# Side-chain changes in a minibinder against an alphaproteobacterial acetyltransferase

A phenylalanine projects from a helix at the binding site of this acetyltransferase from Alphaproteobacteria, beside a patch of leucine, valine and methionine side chains. The starting minibinder, 65 residues long, lay across the site with two helices and an N-terminal loop. All structures and changes in binding described here came from computation, not experiment.

Target sequence: MSRSGTPVGEDERATPVLRLAVPGDAEAVRALIRLSTDVLLARVLPPEQVAASHLFMALDTQLLADGTYFAVEVDGVLAGCGGWSRRATNFGGDQSEGRNPRLLNPATEPARIRAMYTHPDFTRLGIGRMILKAGEDAARAEGFNTIQLHATMGGMPLYRACGFREIAHETASGVPIVHMMKDL

Starting binder sequence: SAEFDFEGEDDIETLFEMIIALIEELEDLEDNGSPEEIAELWQRLQEMIDRLEELLRERQEEQSR

Predicted starting complex, target first:
């Protein structure tokens, strides 16, 4: 077995492939949300609080019905999901009390980035950037001039690298968040 | 800034998302970050965990029947 040389073409890893998530993907997306959140939360929370997260961190199936949610696959494995919305809801799933299904006016209101999740075995592959780019392109194609998100402090480096700017530092029921926007 | 008020379940959901984001940042920083940066993130994470426990306790009290 020779190790003299590593032709670039034969050393390529499987490339993440982004596609639109469809309603038939709902169970796979829910499983990814569960896997992603359980692995991370278990590092710092006791099992009962990890289990409690299942009530609050859930898929918003309107995003699948609207055709604004993406799936990212690596070798046929669902490695990431996330997307955007033309509706006023900023975050949350089907059971969230803060849902607002009103359609936004693209001329005057920003589109919304919606929750992204990455499979723990597929980190550092640029999946978050792929999803943001796809959401921005789709929102632009629908006539939106801006897009927004509400970030925790931990998410700020990704969003800054993708060209989002801070608009406001806000507090939501004692939880600090950063409202960020990007011109499309 | 527009007021942005989360009520009940949205506050808890947001807090879980913030905790996850901080865990991911700590994992990135623990290999290459300064002790001061790491300590600040751990302190922030503990504050969010404490707040989460408070909100979960309040919700359980509301659902005690």

Each mutant was made from, and compared with, the working design, meaning the best one up to that point. All mutations were in the binder.

## M18F/I49F

Binder Met18, in the first helix, lay against target Thr152, Val175, Pro176 and Ile177, while Ile49, in the second, met target Val44 and Leu45. Carrying M18F/I49F, the binder was predicted to bind far worse than the working design. No reliable complex emerged. Rigid rings may have crowded spaces suited to aliphatic chains, though either mutation could have been responsible.

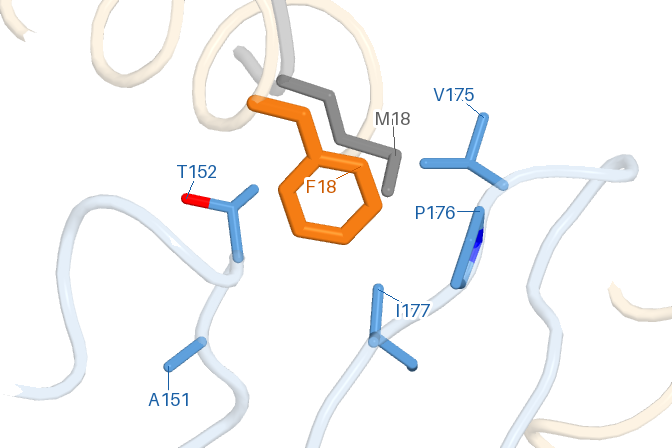
M18F beside target Thr152, Val175, Pro176 and Ile177, with the old side chain gray, the new one orange and target residues blue. Here and below, any dashes link polar atoms that lie close in one sampled model; the description keeps to bonds found in a majority of the models.

## D10Q/E53Y

Binder Asp10, in the N-terminal loop, touched target Phe91 and hydrogen-bonded to the Gly98 backbone; Glu53, in the second helix, rested on target Gln49. With D10Q/E53Y, the binder ended up with far weaker predicted binding. Its placement was uncertain, and the loss of a short hydrogen-bond acceptor could not be separated from the arrival of a bulky ring.

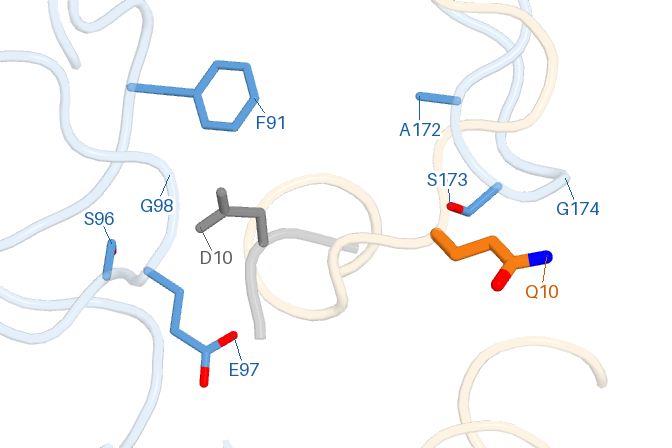
D10Q laid onto the earlier design's pose, near target Phe91, Ser96, Glu97 and Gly98.

## F16Y/I19T

In the binder's first helix, Phe16 sat among target Leu41, Leu45, Ala52, Ser53, Phe56 and Met57, and Ile19 touched target Leu41. F16Y/I19T appeared to impair binding in the model. Tyrosine kept the ring's contacts and added hydrogen bonds to the backbone of target Gln49 and Ser53, while threonine still reached Leu41. The new bonds perhaps failed to repay the cost of burying hydroxyl groups on a greasy surface.

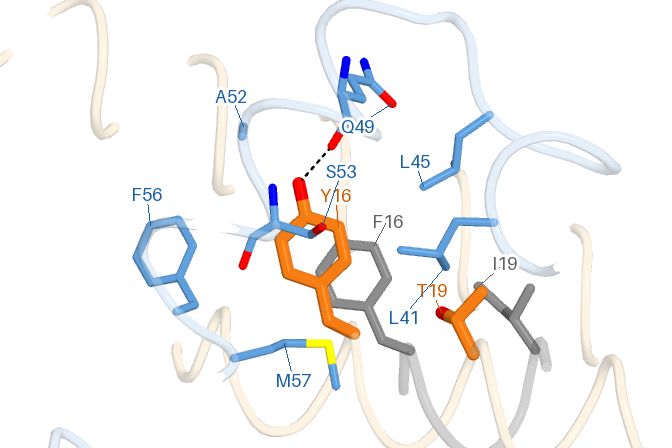
F16Y/I19T among target Leu41, Leu45, Gln49, Ala52, Ser53, Phe56 and Met57.

## I12M

Binder Ile12, early in the first helix, leaned on target Phe56. As a result of I12M, predicted affinity was neither gained nor lost appreciably, and the working design stood. Methionine met the same ring, suggesting that either hydrophobic shape could cover it.

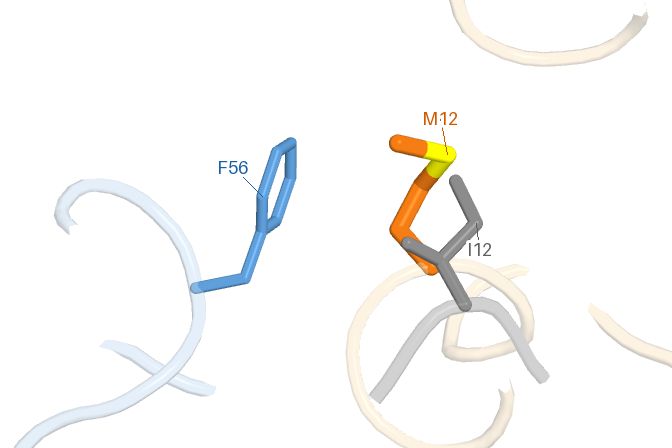
I12M against target Phe56.

## F16S/E53Y

This mutant altered binder Phe16, in the pocket between target Leu41 and Phe56, and Glu53, beside target Gln49. F16S/E53Y was predicted to disfavor complex formation strongly. The model could not place the binder with confidence. Serine would leave the pocket largely empty, but E53Y had also featured in an earlier steep loss and may have contributed.

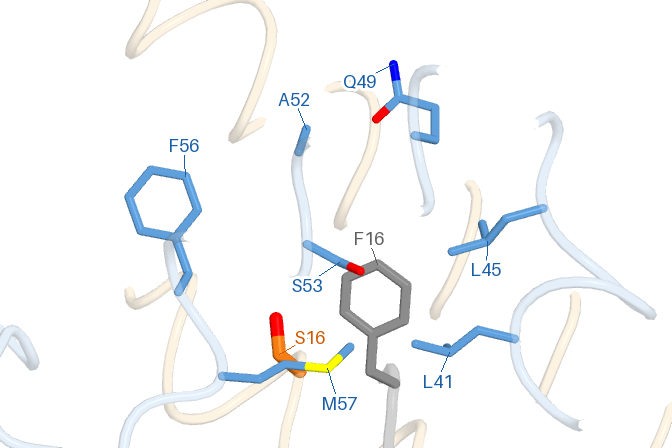
F16S with target Leu41, Leu45, Ala52, Ser53, Phe56 and Met57.

## D28E

Binder Asp28, near the end of the first helix, only grazed target Arg124. Carrying D28E, the binder was expected to bind better, and this mutant became the working design. Glutamate also barely reached the arginine, so local contacts did not explain the gain. Farther away, binder Asp10 and Glu13 gained hydrogen bonds to the backbone of target Glu97 and Gly93, respectively. Glutamate's greater helical preference may have helped.

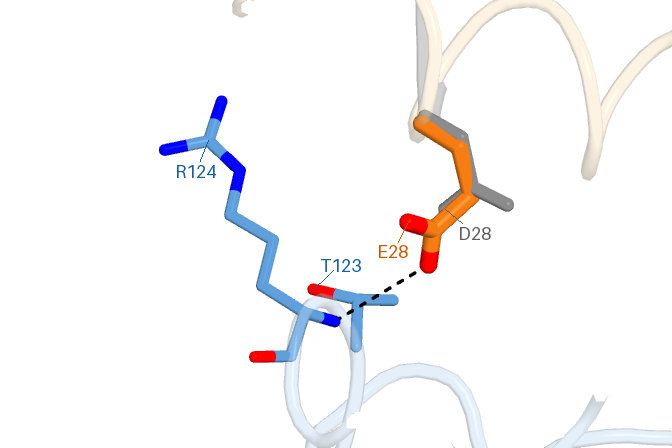
D28E near target Thr123 and Arg124, with the old binder laid onto the new pose.

## R51Q/E53Q

In the binder's second helix, Arg51 hydrogen-bonded to the backbone of target Ser173, and Glu53 now just brushed target Gln49. With R51Q/E53Q, the binder ended up binding worse in the prediction. Gln53 gained a hydrogen bond to target Gln49, but Gln51 scarcely reached Ser173, and binder Asp10 lost its hold on target Glu97. The losses apparently outweighed the new bond, though neither mutation was isolated.

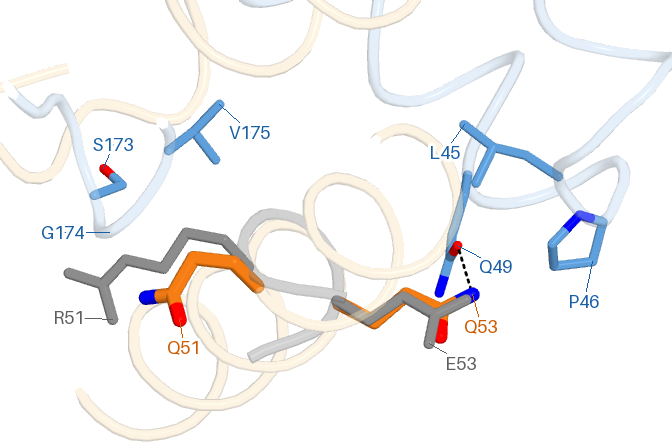
R51Q/E53Q near target Gln49, Ser173, Gly174 and Val175.

## D31K/I49N

Binder Asp31, in the loop between the helices, formed a salt bridge with target Arg124, and Ile49 covered target Val44 and Leu45. D31K/I49N appeared to impair modelled binding severely. No dependable pose was found. A positive charge facing arginine and a polar amide on a hydrophobic patch were both plausible causes.

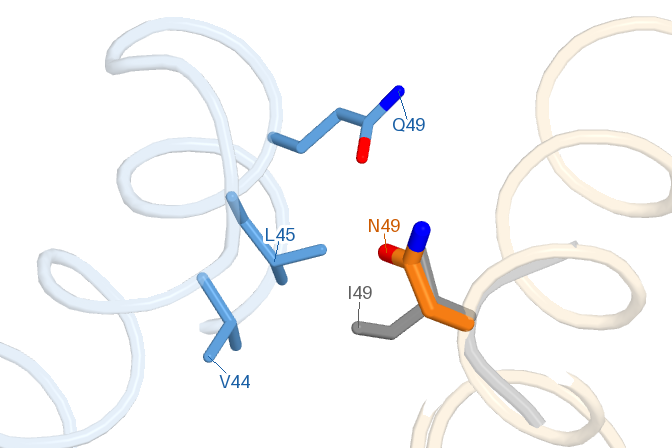
I49N laid onto the earlier design's pose, beside target Val44, Leu45 and Gln49.

## F6L

Binder Phe6, in the N-terminal loop, nestled against target Phe91 and Ala172. As a result of F6L, predicted affinity was lost, and the mutant was set aside. Leucine left both partners and merely skimmed target Ser173. Hydrophobicity alone seemed insufficient here; the ring's breadth probably mattered.

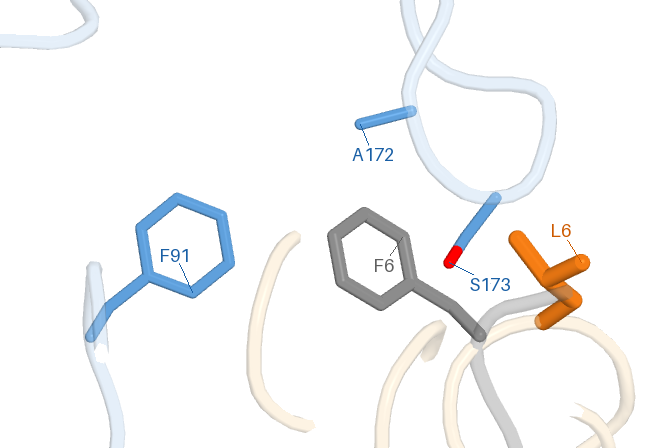
F6L with target Phe91, Ala172 and Ser173.

## I19P/D31N

Binder Ile19 touched target Leu41 from the middle of the first helix, while Asp31 paired with target Arg124. I19P/D31N was computed to disfavor complex formation heavily. The binder found no convincing position. Proline lacks the backbone amide hydrogen a helix needs and may have distorted it, although removing the charge at position 31 could also have counted.

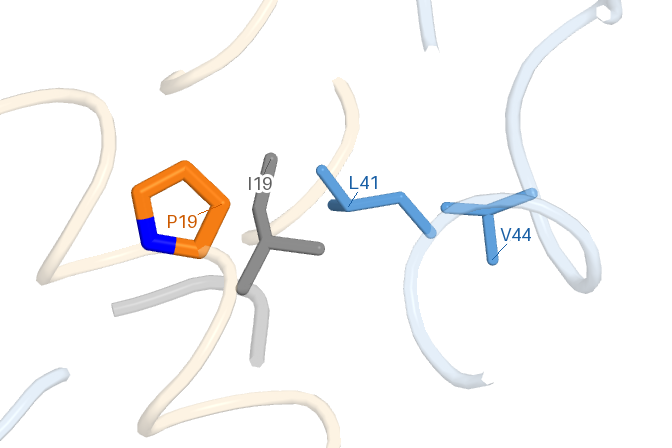
I19P beside target Leu41 and Val44.

## D10E/R51Q

Binder Asp10 now lay on target Ser96 and Glu97 and hydrogen-bonded to the backbone of Glu97 and Gly98; Arg51 bonded to that of target Ser173. Carrying D10E/R51Q, the binder was predicted to bind far worse. Glu10 made no lasting target contact, whereas Gln51 kept its hydrogen bond this time. Together with the D10Q mutant, this hinted that aspartate's short reach suited the target loop, but both mutants carried a second mutation.

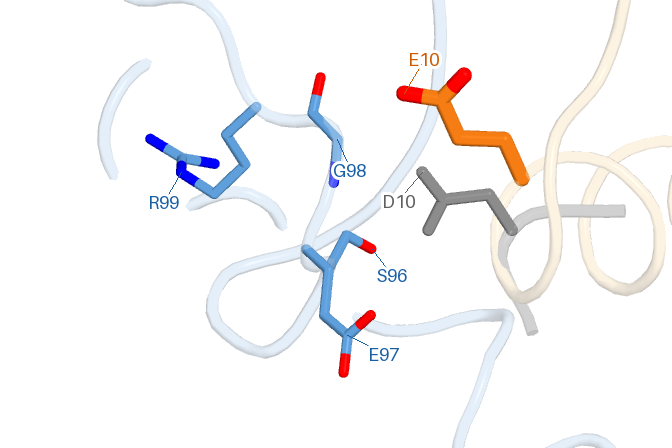
D10E near target Ser96, Glu97, Gly98 and Arg99.

## E13G/E40G

Binder Glu13, in the first helix, contacted target Phe56 and Gly92 and hydrogen-bonded to Ser96 and the Gly93 backbone. Glu40, in the second helix, hardly touched target Met153. With E13G/E40G, the binder ended up with weaker expected binding. Gly13 kept only a glancing contact with Phe56, and Gly40 had no steady partner. Lost hydrogen bonds and glycine's tendency to loosen helices could both have contributed.

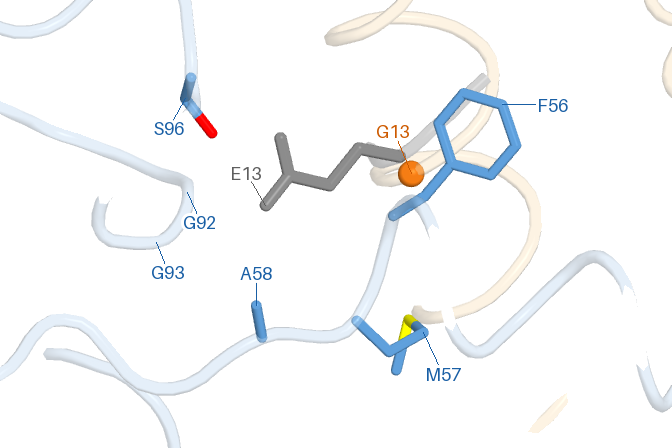
E13G with target Phe56, Gly92, Gly93 and Ser96.

## L22I/I23L

In the binder's first helix, Leu22 brushed target Thr152, and Ile23 lay on target Leu40 and Val44. L22I/I23L appeared to improve binding in the model, and both mutations entered the working design. Ile22 settled against Thr152, and Leu23 extended its contacts to target Leu41. Binder Glu24 also gained a hydrogen bond to target Ser36, while Asp31 lost its salt bridge. Moving the branch points probably refined the fit, though the credit could not be divided.

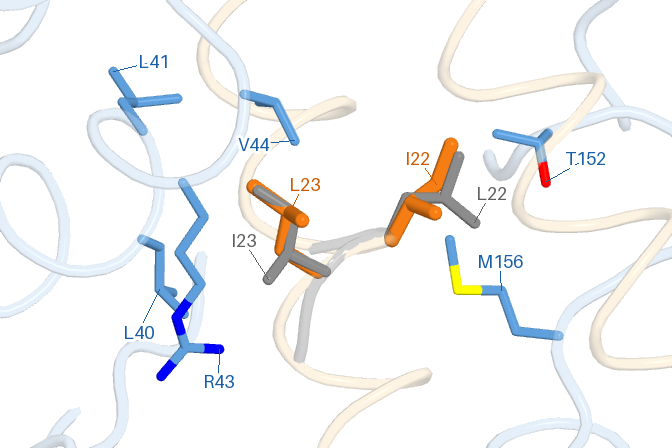
L22I/I23L among target Leu40, Leu41, Val44 and Thr152.

## F16V

Binder Phe16 still filled the pocket lined by target Leu41, Leu45, Ala52, Ser53, Phe56 and Met57. As a result of F16V, computed affinity fell. Valine reached only Met57, and binder Ile19 and Leu23 slipped off target Leu41. Read alongside the tyrosine and serine mutants, this single mutation suggested that the pocket preferred a large, wholly nonpolar side chain.

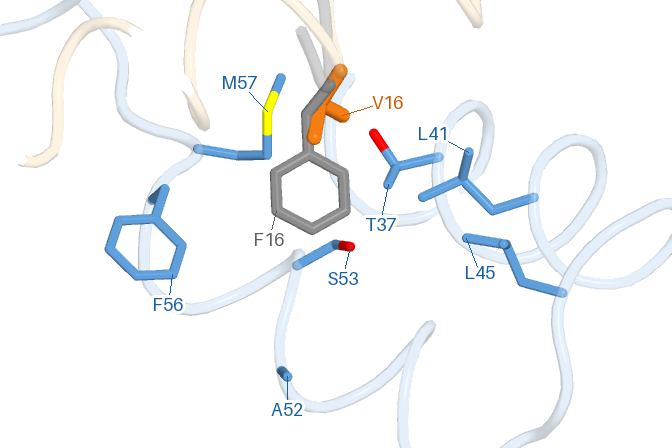
F16V with target Leu41, Leu45, Ala52, Ser53, Phe56 and Met57.

## I20E/R44F

Binder Ile20, in the first helix, sat among target Thr37, Leu41, Met57 and Tyr117. Arg44, in the second, lay along target Met153 and hydrogen-bonded to its backbone. I20E/R44F was expected to disfavor complex formation greatly. No trustworthy complex was obtained. Burying a carboxylate would be costly, and phenylalanine could not replace arginine's hydrogen bond, so either may have been to blame.

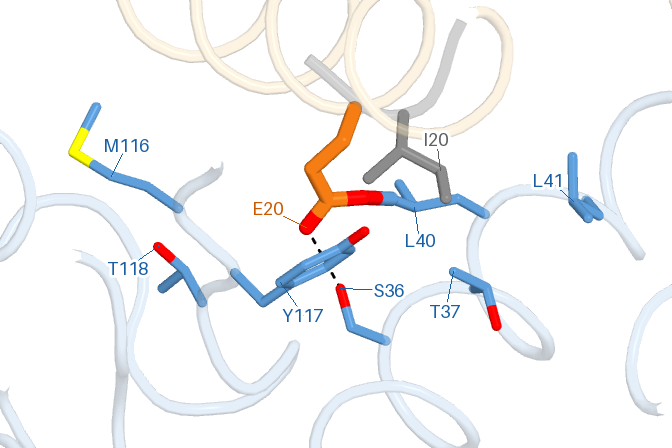
I20E near target Thr37, Leu40, Leu41 and Tyr117.

## D31Y

Binder Asp31, in the connecting loop, no longer had a steady target partner. Carrying D31Y, the binder was predicted to bind far worse. Tyrosine came to rest on target Arg124, while binder Glu13, Met18 and Ile20 lost contacts with target Gly92, Phe91 and Tyr117, respectively, and others formed elsewhere. These shifts did not readily explain so large a loss. Since every mutant replacing Asp31 fared badly, it may have supported the loop's shape or supplied useful negative charge.

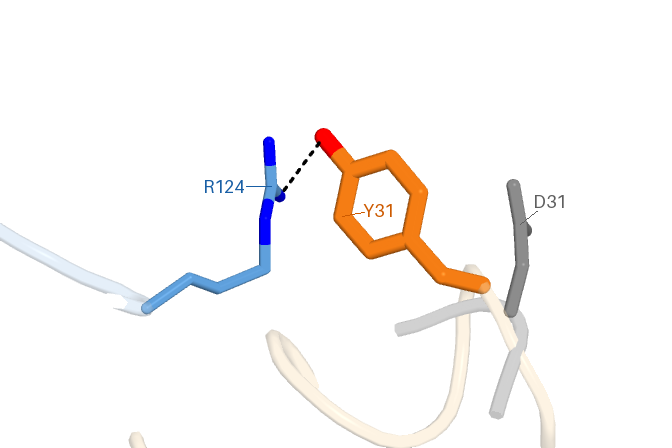
D31Y beside target Arg124.

## E24Q/E27D

In the binder's first helix, Glu24 touched target Leu40 and Tyr117 and hydrogen-bonded to Ser36 and the Thr118 backbone. Glu27 formed a salt bridge with target Arg43 and touched Thr123. With E24Q/E27D, the binder ended up with better predicted binding, and both mutations were kept. The hydrogen bonds and salt bridge survived, although the Tyr117 contact went. Binder Leu29 gained a backbone hydrogen bond to target Arg124, and Phe6 again met target Phe91. A neutral amide may have been easier to bury beside Leu40, but neither mutation was tested alone.

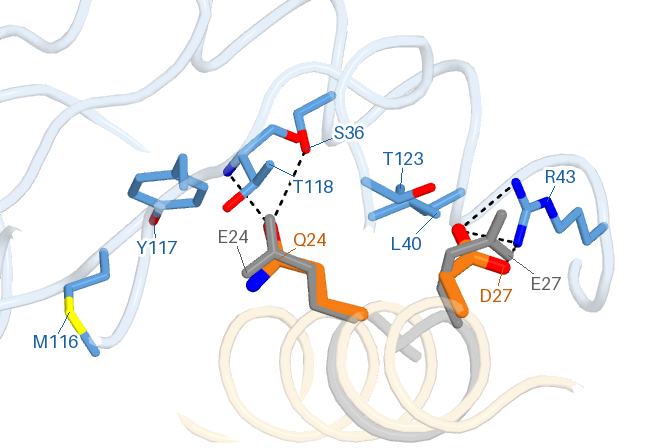
E24Q/E27D with target Ser36, Leu40, Arg43, Tyr117, Thr118 and Thr123.

## The final design and what the target asks of a binder

The best design overall carried L22I/I23L/E24Q/E27D/D28E. It was predicted to bind far better than the starting binder, with a confidently modelled interface.

Final binder sequence: SAEFDFEGEDDIETLFEMIIAILQELDELEDNGSPEEIAELWQRLQEMIDRLEELLRERQEEQSR

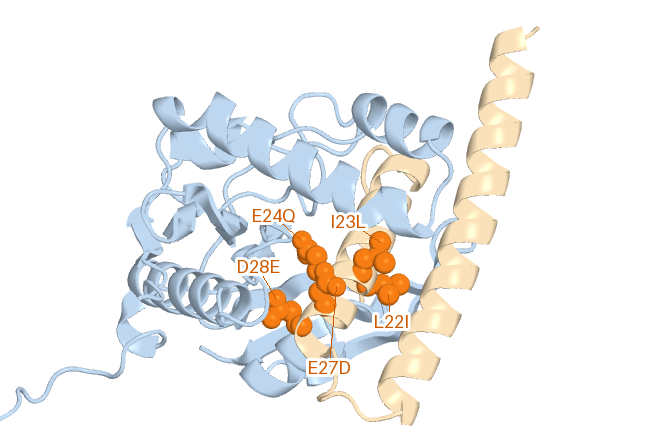
The final complex, with the target pale blue, the binder pale orange and side chains that differ from the start as orange spheres.

The predictions favored a hydrophobic first-helix face centered on binder Phe16, flanked by Ile19, Ile20 and Leu23 over the target's Leu40, Leu41, Val44 and Met57. Binder Ile49 extended this cover to target Leu45, Met18 met target Thr152 and Ile177, and Phe6 placed a ring against target Phe91. Position 12 accepted isoleucine or methionine.

Around this core, the favored binder had Asp10 and Glu13 bonding to the target loop from Gly92 to Gly98, Arg51 reaching target Ser173, Gln24 bonding to target Ser36 and Thr118, and an acid at 27 facing target Arg43. Glutamate was preferred at 28, and aspartate at 31.

The clearest changes to avoid were smaller side chains at binder positions 6 and 16 and tyrosine at 31. Paired mutations also argued, less decisively, against polar groups in the hydrophobic core, rings at 18, 49 or 53, longer side chains at 10, and glycine or proline within the helices. Predicted gains came from conservative changes in the latter part of the first helix, and an added hydrogen bond or contact was no guarantee of one.